User: How can an antibody grip a surface that mixes lysines and arginines, a run of aspartates and exposed tryptophans? The target is a ParB/Sulfiredoxin domain-containing protein.

Target sequence: MGKTYSVDALLDLTRNTPVVDFDLKRVTWMIDDDYDVKRMRAADISVPIIVTQLPTGEWVTLDGYHRVIKAAWQEKRKTIPAKIVTPQMLKTL

Starting antibody Fv: VH: QVQLVQSGAELKKPGSSVKVSCKASGYTFTNYDINWVKQAPGQGLEWIGRIIAGPGITHYNQDFKDKATLTVDKSTNTAYMELSSLRSEDTAVYYCARLRRSSLPDWGQGTLVTVSS VL: DIQMTQSPSTLSASVGDRVTITCKASENAYNFLSWYQQKPGKAPKLLIYGASRLHTGVPSRFSGSGSGTDFTLTISSLQPDDFATYYCGQNDLWLFTFGQGTKVEVK

Predicted structure:
Amino acid sequence: MGKTYSVDALLDLTRNTPVVDFDLKRVTWMIDDDYDVKRMRAADISVPIIVTQLPTGEWVTLDGYHRVIKAAWQEKRKTIPAKIVTPQMLKTL
Amino acid sequence: QVQLVQSGAELKKPGSSVKVSCKASGYTFTNYDINWVKQAPGQGLEWIGRIIAGPGITHYNQDFKDKATLTVDKSTNTAYMELSSLRSEDTAVYYCARLRRSSLPDWGQGTLVTVSS
Amino acid sequence: DIQMTQSPSTLSASVGDRVTITCKASENAYNFLSWYQQKPGKAPKLLIYGASRLHTGVPSRFSGSGSGTDFTLTISSLQPDDFATYYCGQNDLWLFTFGQGTKVEVK
Repeated sequence: MGKTYSVDALLDLTRNTPVVDFDLKRVTWMIDDDYDVKRMRAADISVPIIVTQLPTGEWVTLDGYHRVIKAAWQEKRKTIPAKIVTPQMLKTL
Repeated sequence: QVQLVQSGAELKKPGSSVKVSCKASGYTFTNYDINWVKQAPGQGLEWIGRIIAGPGITHYNQDFKDKATLTVDKSTNTAYMELSSLRSEDTAVYYCARLRRSSLPDWGQGTLVTVSS
Repeated sequence: DIQMTQSPSTLSASVGDRVTITCKASENAYNFLSWYQQKPGKAPKLLIYGASRLHTGVPSRFSGSGSGTDFTLTISSLQPDDFATYYCGQNDLWLFTFGQGTKVEVK
């Protein structure tokens, strides 16, 4: 079974994680799933997203899905601020 | 079953406009985008643009920015493409297609637009 | 904006041949590359998505490979139904780009 993470737990886990400019192309493969237009328009794309890399090499967004959509579709950005979480860090949750 | 059914062929004079429709069924229309593609006689595929049906956000190929206008009617699950100031080089088959998984799995049957004097 | 260069433009082949078509992207496309088949008078048909994933209902003689900038479509043993024009397509952040096409003809 896949494990879900609370946003509060992820924010606490990453409080000291560096912010990097992250290539949006790595996570935009998820964009044509369900989304909420109101949440997308209200999203603050200056707030770092939280991402991890699967063992398959694919990147997934753990927090900030609507920020990714807004940054890519509405704002036409190539990068977004992000915090990268390793699988080892996620095991502490 | 996903279906995209386009409006019928059009014969237009230069300088006029045309509005092609693409009626969607078999999926939640507002969750996906509709892409439009041009194919002139004997030529390859050329992407015109897309409209994200929920928010109504449009993305255009720069070459079509002043030629095509994309809209949706959410109440009828229909996407529209309007071509303005028609010229002979606008003669083509025009397709609508739904994006999913960064690819185009679902296509309309095509609409031939012929521009002649 | 990403440009897709497809080669060859035309390919003559016989039934049973192994056919290879390539697309090159002008910048990193990761694996967001798809392949399409089109026959005269018909809409394009998706064959491969995600560079290498076979779309439902597509024969297993079709395969895709590559990532980044260099991508390949392979038909392991060409069948009579496979004479057609093939396109690669790349979905960028807010744009979509097709290669110029490869016509596979009877030799």

Expert: It has to pair charges and cover nonpolar surfaces without stranding polar groups away from water. At the start, the light chain lies mainly against target D23 to W29 and K76 to K78, while the heavy chain meets the acidic loop around D32 and the helices carrying R41 and W73. Numbering is sequential along each chain. Every structure and binding outcome here is computed, not measured. Each variant is compared with the parent sequence, the best design up to that point.

User: What does light W94D do in CDR-L3?

Expert: The modelled interface deteriorates. Light W94 rests against target K76, R77 and K78, and with aspartate there the antibody has no reliable predicted placement. An acid might seem suited to this basic loop, but the broad indole ring probably offers more by covering those long side chains.

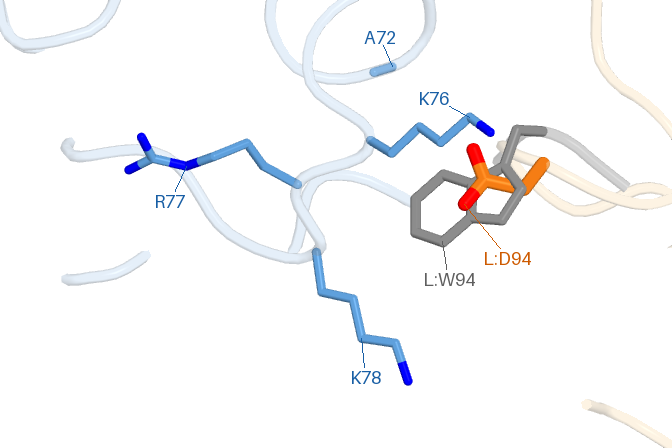
Light W94D, laid onto the parent's pose near target K76, R77 and K78, with the old side chain gray, the new one orange and target residues blue. Throughout, dashed lines are the polar contacts of just the one model drawn; a bond that most other predictions lack is treated as absent in the text.

User: And light L93K, next door?

Expert: The predicted effect is negative. Light L93 nestles against target L24, K25 and K78, whereas the lysine variant's binding mode is uncertain. A positive charge between target lysines is plausibly repelled.

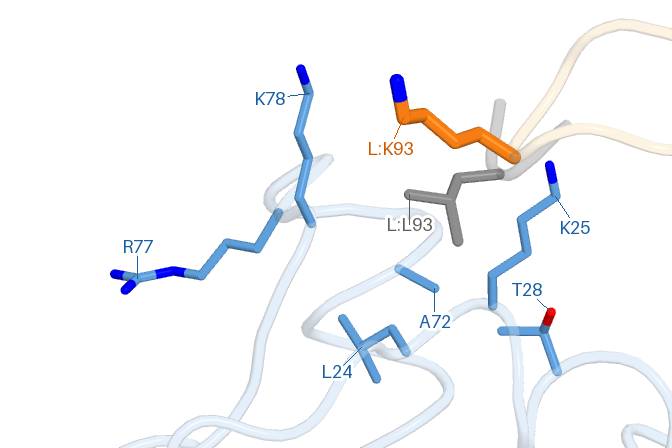
Light L93K with target L24, K25 and K78.

User: How does heavy I52T fare in CDR-H2?

Expert: The modelled interaction gets weaker. Heavy I52 leans on target W73, and threonine leaves no dependable pose to inspect. Being smaller and more polar, it may cover the ring less well.

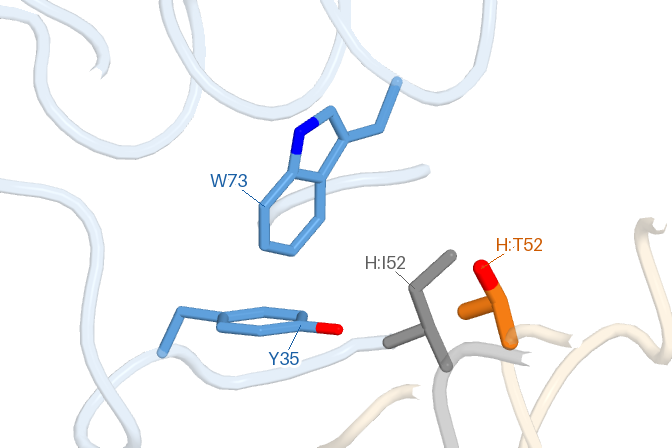
Heavy I52T beside target Y35 and W73.

User: What about heavy I52H?

Expert: The modelled interface deteriorates here too. The isoleucine contact with target W73 gives way to an unresolved binding mode. Taken with threonine, this suggests that the spot prefers a nonpolar, aliphatic side chain.

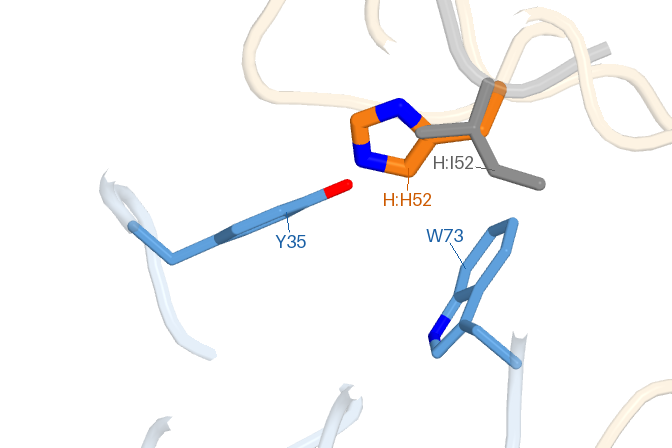
Heavy I52H beside target Y35 and W73.

User: What happens with light D92M in CDR-L3?

Expert: Its predicted effect is negative. Light D92 forms a salt bridge with target K25, which neutral methionine cannot do, and the variant cannot be placed with confidence. The charge pair likely helps anchor this loop.

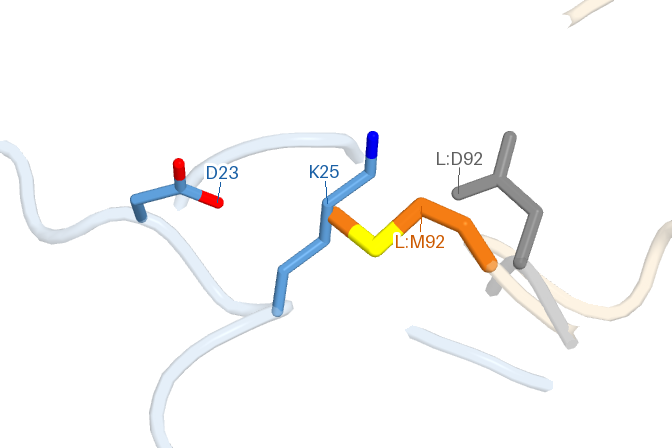
Light D92M, laid onto the parent's pose, with target D23 and K25.

User: And heavy P55A in CDR-H2?

Expert: The modelled interface improves. Heavy P55 touches target Y35, V37 and M40; alanine retains only V37 of these, along with the backbone hydrogen bond to target R41. Elsewhere, heavy Y32 gains contact with target D34, heavy I52 reaches target Y35, and heavy R100 pairs with target D33. A small residue free of proline's ring may let the neighbouring loops settle better. This variant becomes the parent sequence.

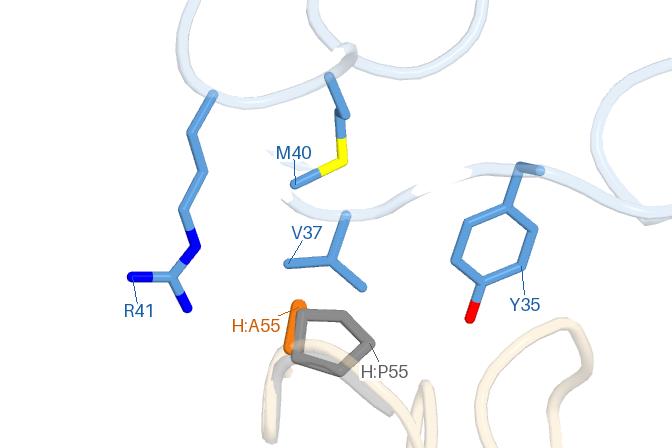
Heavy P55A with target Y35, V37, M40 and R41.

User: What does light Y30N do in CDR-L1?

Expert: It makes the modelled interaction weaker. Light Y30 hydrogen-bonds to target D23 and lies along K25 and R26, but the asparagine variant has no trustworthy pose. The short amide probably cannot match tyrosine's reach or flat surface.

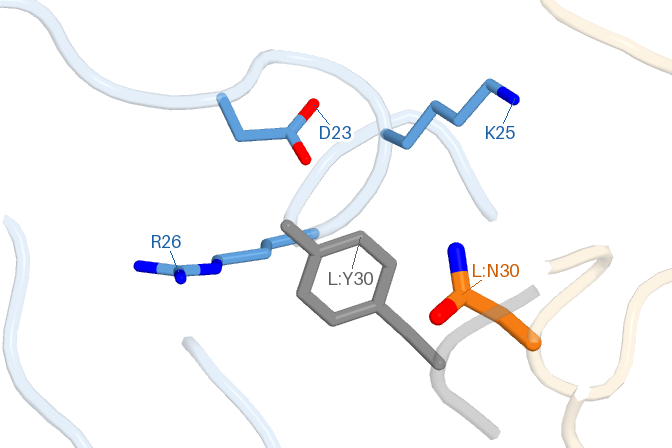
Light Y30N with target D23, K25 and R26.

User: And light F32N, in the same loop?

Expert: The modelled interface improves greatly. Light F32 sits against target R26 and W29. Asparagine still touches W29, and adds hydrogen bonds to target T28 and the backbone of K25 and W29. The amide appears to satisfy polar groups that a phenyl ring cannot.

Light E27 loses its salt bridge to target K25, but light N31 meets target W29, heavy R100 pairs with target D32, and heavy R101 bonds backbone to backbone with target I31. The parent sequence now carries heavy P55A + light F32N.

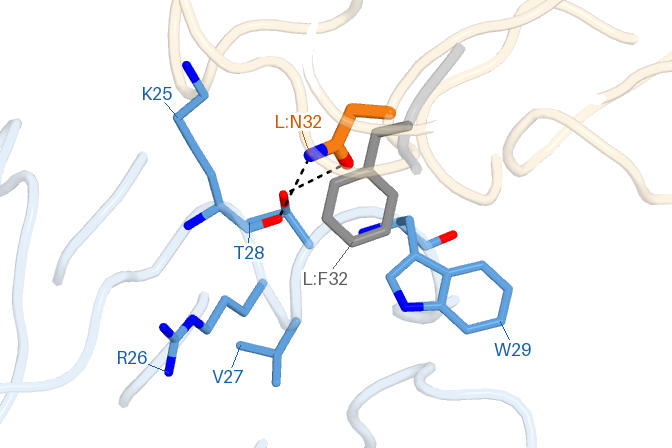
Light F32N with target K25, R26, T28 and W29.

User: How does light Y30K turn out?

Expert: The predicted effect is strongly negative. Tyrosine's hydrogen bond to target D23 and its packing along D23, K25 and R26 give way to an uncertain placement. Like asparagine, lysine lacks the ring, and its charge may also be repelled by target K25 and R26.

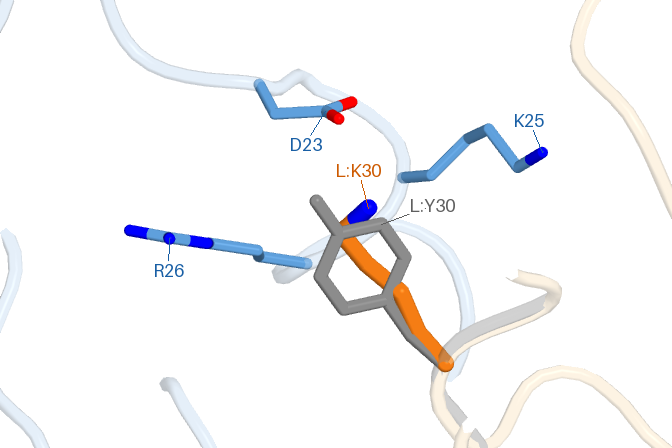
Light Y30K, laid onto the parent's pose, with target D23, K25 and R26.

User: What about heavy T30S in CDR-H1?

Expert: The modelled interface is essentially unchanged. Either side chain only grazes target V37, so the methyl group seems dispensable. Light N32 loses its packing against target W29 without evident cost. The parent keeps threonine.

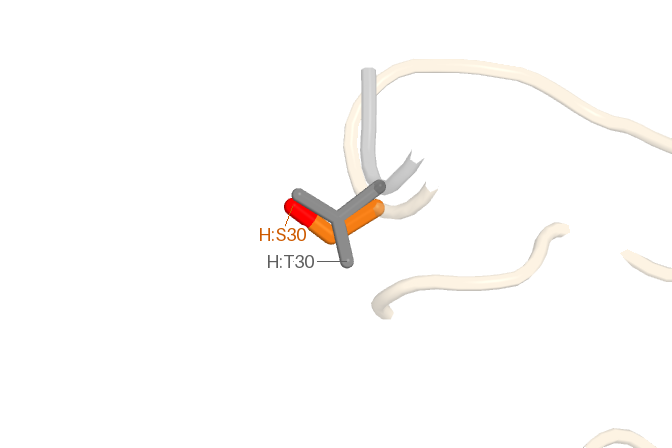
Heavy T30S, with no target residue close enough to be drawn.

User: And heavy D33F?

Expert: The predicted effect is neutral. Heavy D33 touches target W73 and lies near the like charge of target D33; phenylalanine keeps the contact and removes that charge. Heavy I57 gains contact with target W73 and heavy R100 with target D32, but heavy L99 and light L93 lose their links to target W73. The changes may cancel, and the aspartate stays.

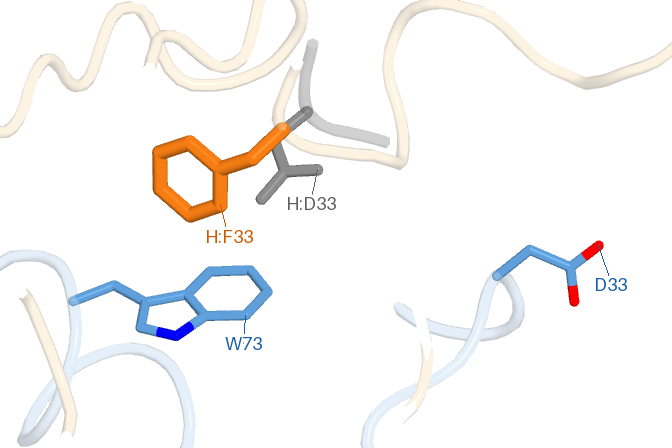
Heavy D33F with target D33 and W73.

User: What does heavy S102Y do in CDR-H3?

Expert: The modelled interaction gets weaker. Heavy S102 touches target W29 and hydrogen-bonds to the backbone of T28. Tyrosine spreads over target T28, W29, I31 and W73 but gives up that bond, and light N32 loses its own bond to target T28. Although light E27 regains its salt bridge with target K25, the added bulk seems a poor trade for those polar contacts.

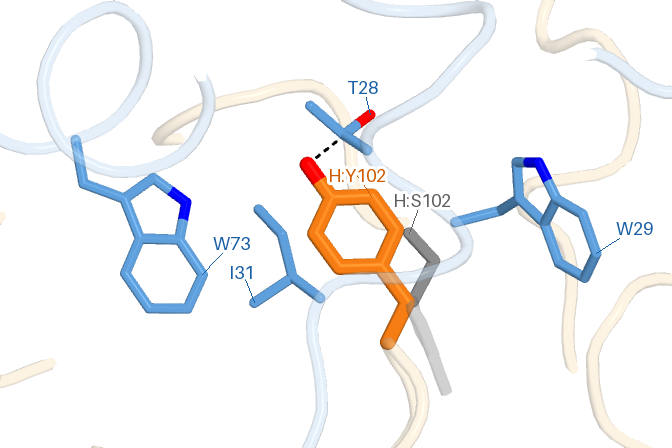
Heavy S102Y with target T28, W29, I31 and W73.

User: How about heavy A55R?

Expert: The modelled interface deteriorates. Alanine's backbone hydrogen bond to target R41 disappears, and the new arginine sits near that residue's positive charge. Repulsion is a likely cause, and a small, neutral side chain looks better suited.

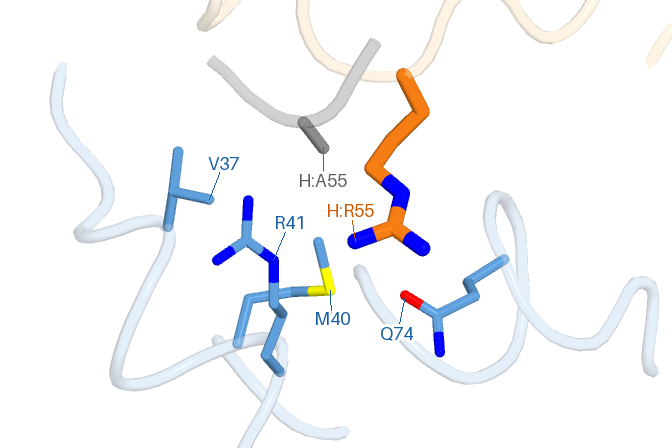
Heavy A55R with target V37, M40, R41 and Q74.

User: What happens with light N32L?

Expert: The predicted effect is negative. Leucine lies against target K25 and W29 but makes none of asparagine's hydrogen bonds to their backbone or to target T28. As with phenylalanine, nonpolar contact alone seems insufficient.

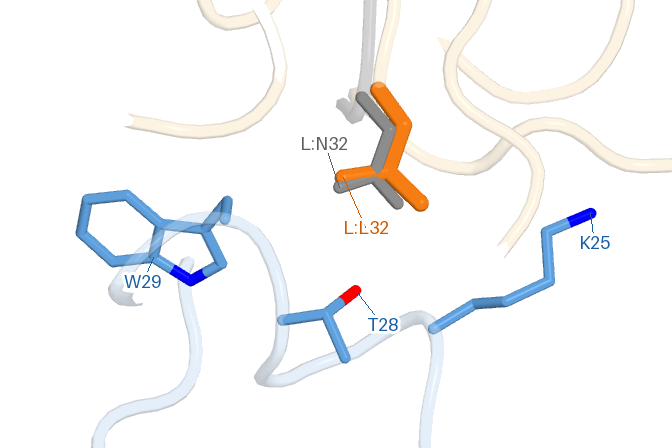
Light N32L with target K25, T28 and W29.

User: And light N32S?

Expert: The modelled interaction gets weaker. Serine merely brushes target W29, and asparagine's hydrogen bonds are gone. The position apparently needs the amide's length and geometry as well as polarity.

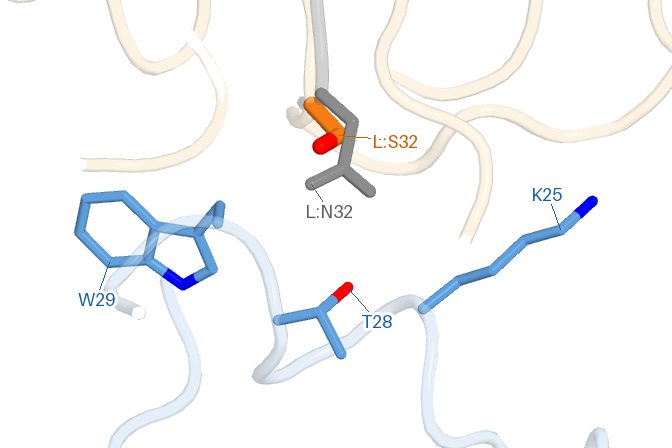
Light N32S with target K25, T28 and W29.

User: What does heavy F29S do in CDR-H1?

Expert: The predicted effect is positive. Heavy F29 has no consistent contact with the target, whereas serine hydrogen-bonds to the backbone of target D33. Heavy N31 now touches target D33 and Y35 and bonds to the Y35 backbone, suggesting that the loop shifts once the ring is gone. Some contacts lapse: heavy Y32 with target D33, heavy S102 with the target T28 backbone, and light N32's packing on target W29. The substitution is kept.

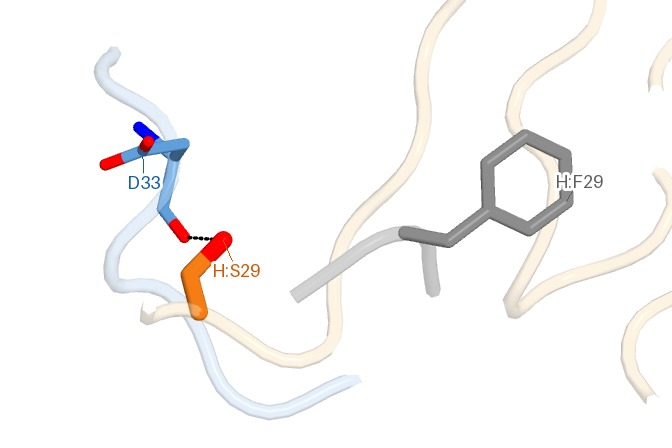
Heavy F29S near target D33, with the old binder laid onto the new pose.

User: Which design comes out best overall?

Expert: The one carrying heavy F29S + heavy P55A + light F32N. Its modelled interface is far better than the starting one and is predicted with confidence.

Final sequence: VH: QVQLVQSGAELKKPGSSVKVSCKASGYTSTNYDINWVKQAPGQGLEWIGRIIAGAGITHYNQDFKDKATLTVDKSTNTAYMELSSLRSEDTAVYYCARLRRSSLPDWGQGTLVTVSS VL: DIQMTQSPSTLSASVGDRVTITCKASENAYNNLSWYQQKPGKAPKLLIYGASRLHTGVPSRFSGSGSGTDFTLTISSLQPDDFATYYCGQNDLWLFTFGQGTKVEVK

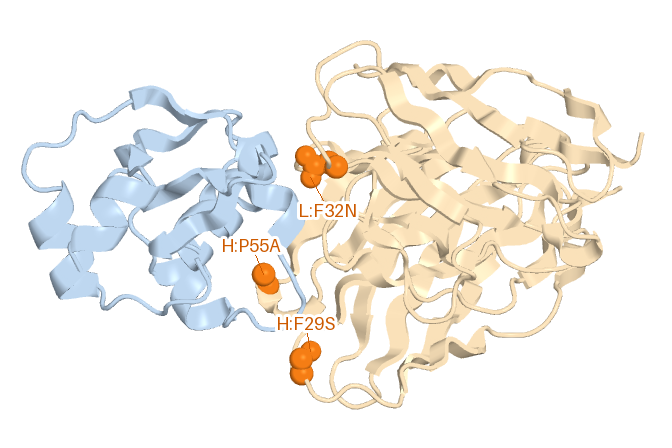
The whole final complex, with the target pale blue, the binder pale orange and the side chains that differ from the start as orange spheres.

User: So what does this target want from a binder?

Expert: The predictions favor hydrogen bonds to its exposed backbone, supported by well-placed rings and charges. On the light chain, that means asparagine at 32 for target K25, T28 and W29, tyrosine at 30 across target D23, K25 and R26, and aspartate at 92 opposite target K25. Leucine at light 93 and tryptophan at light 94 cover the neighbouring basic side chains.

On the heavy chain, they favor isoleucine at 52 against target W73, a small neutral residue at 55 beside target R41, and serine at 29 by the target D33 backbone. Heavy R98, R100 and R101 pair with target D32 and D33 in the final model, though no variant tests them. Heavy 30 and 33 tolerate the substitutions tried.

They disfavor positive charges at light 30, light 93 and heavy 55, polar replacements at heavy 52, and a bulky ring at heavy 102. They also argue against giving up the ring at light 94, the charge at light 92 or the amide at light 32.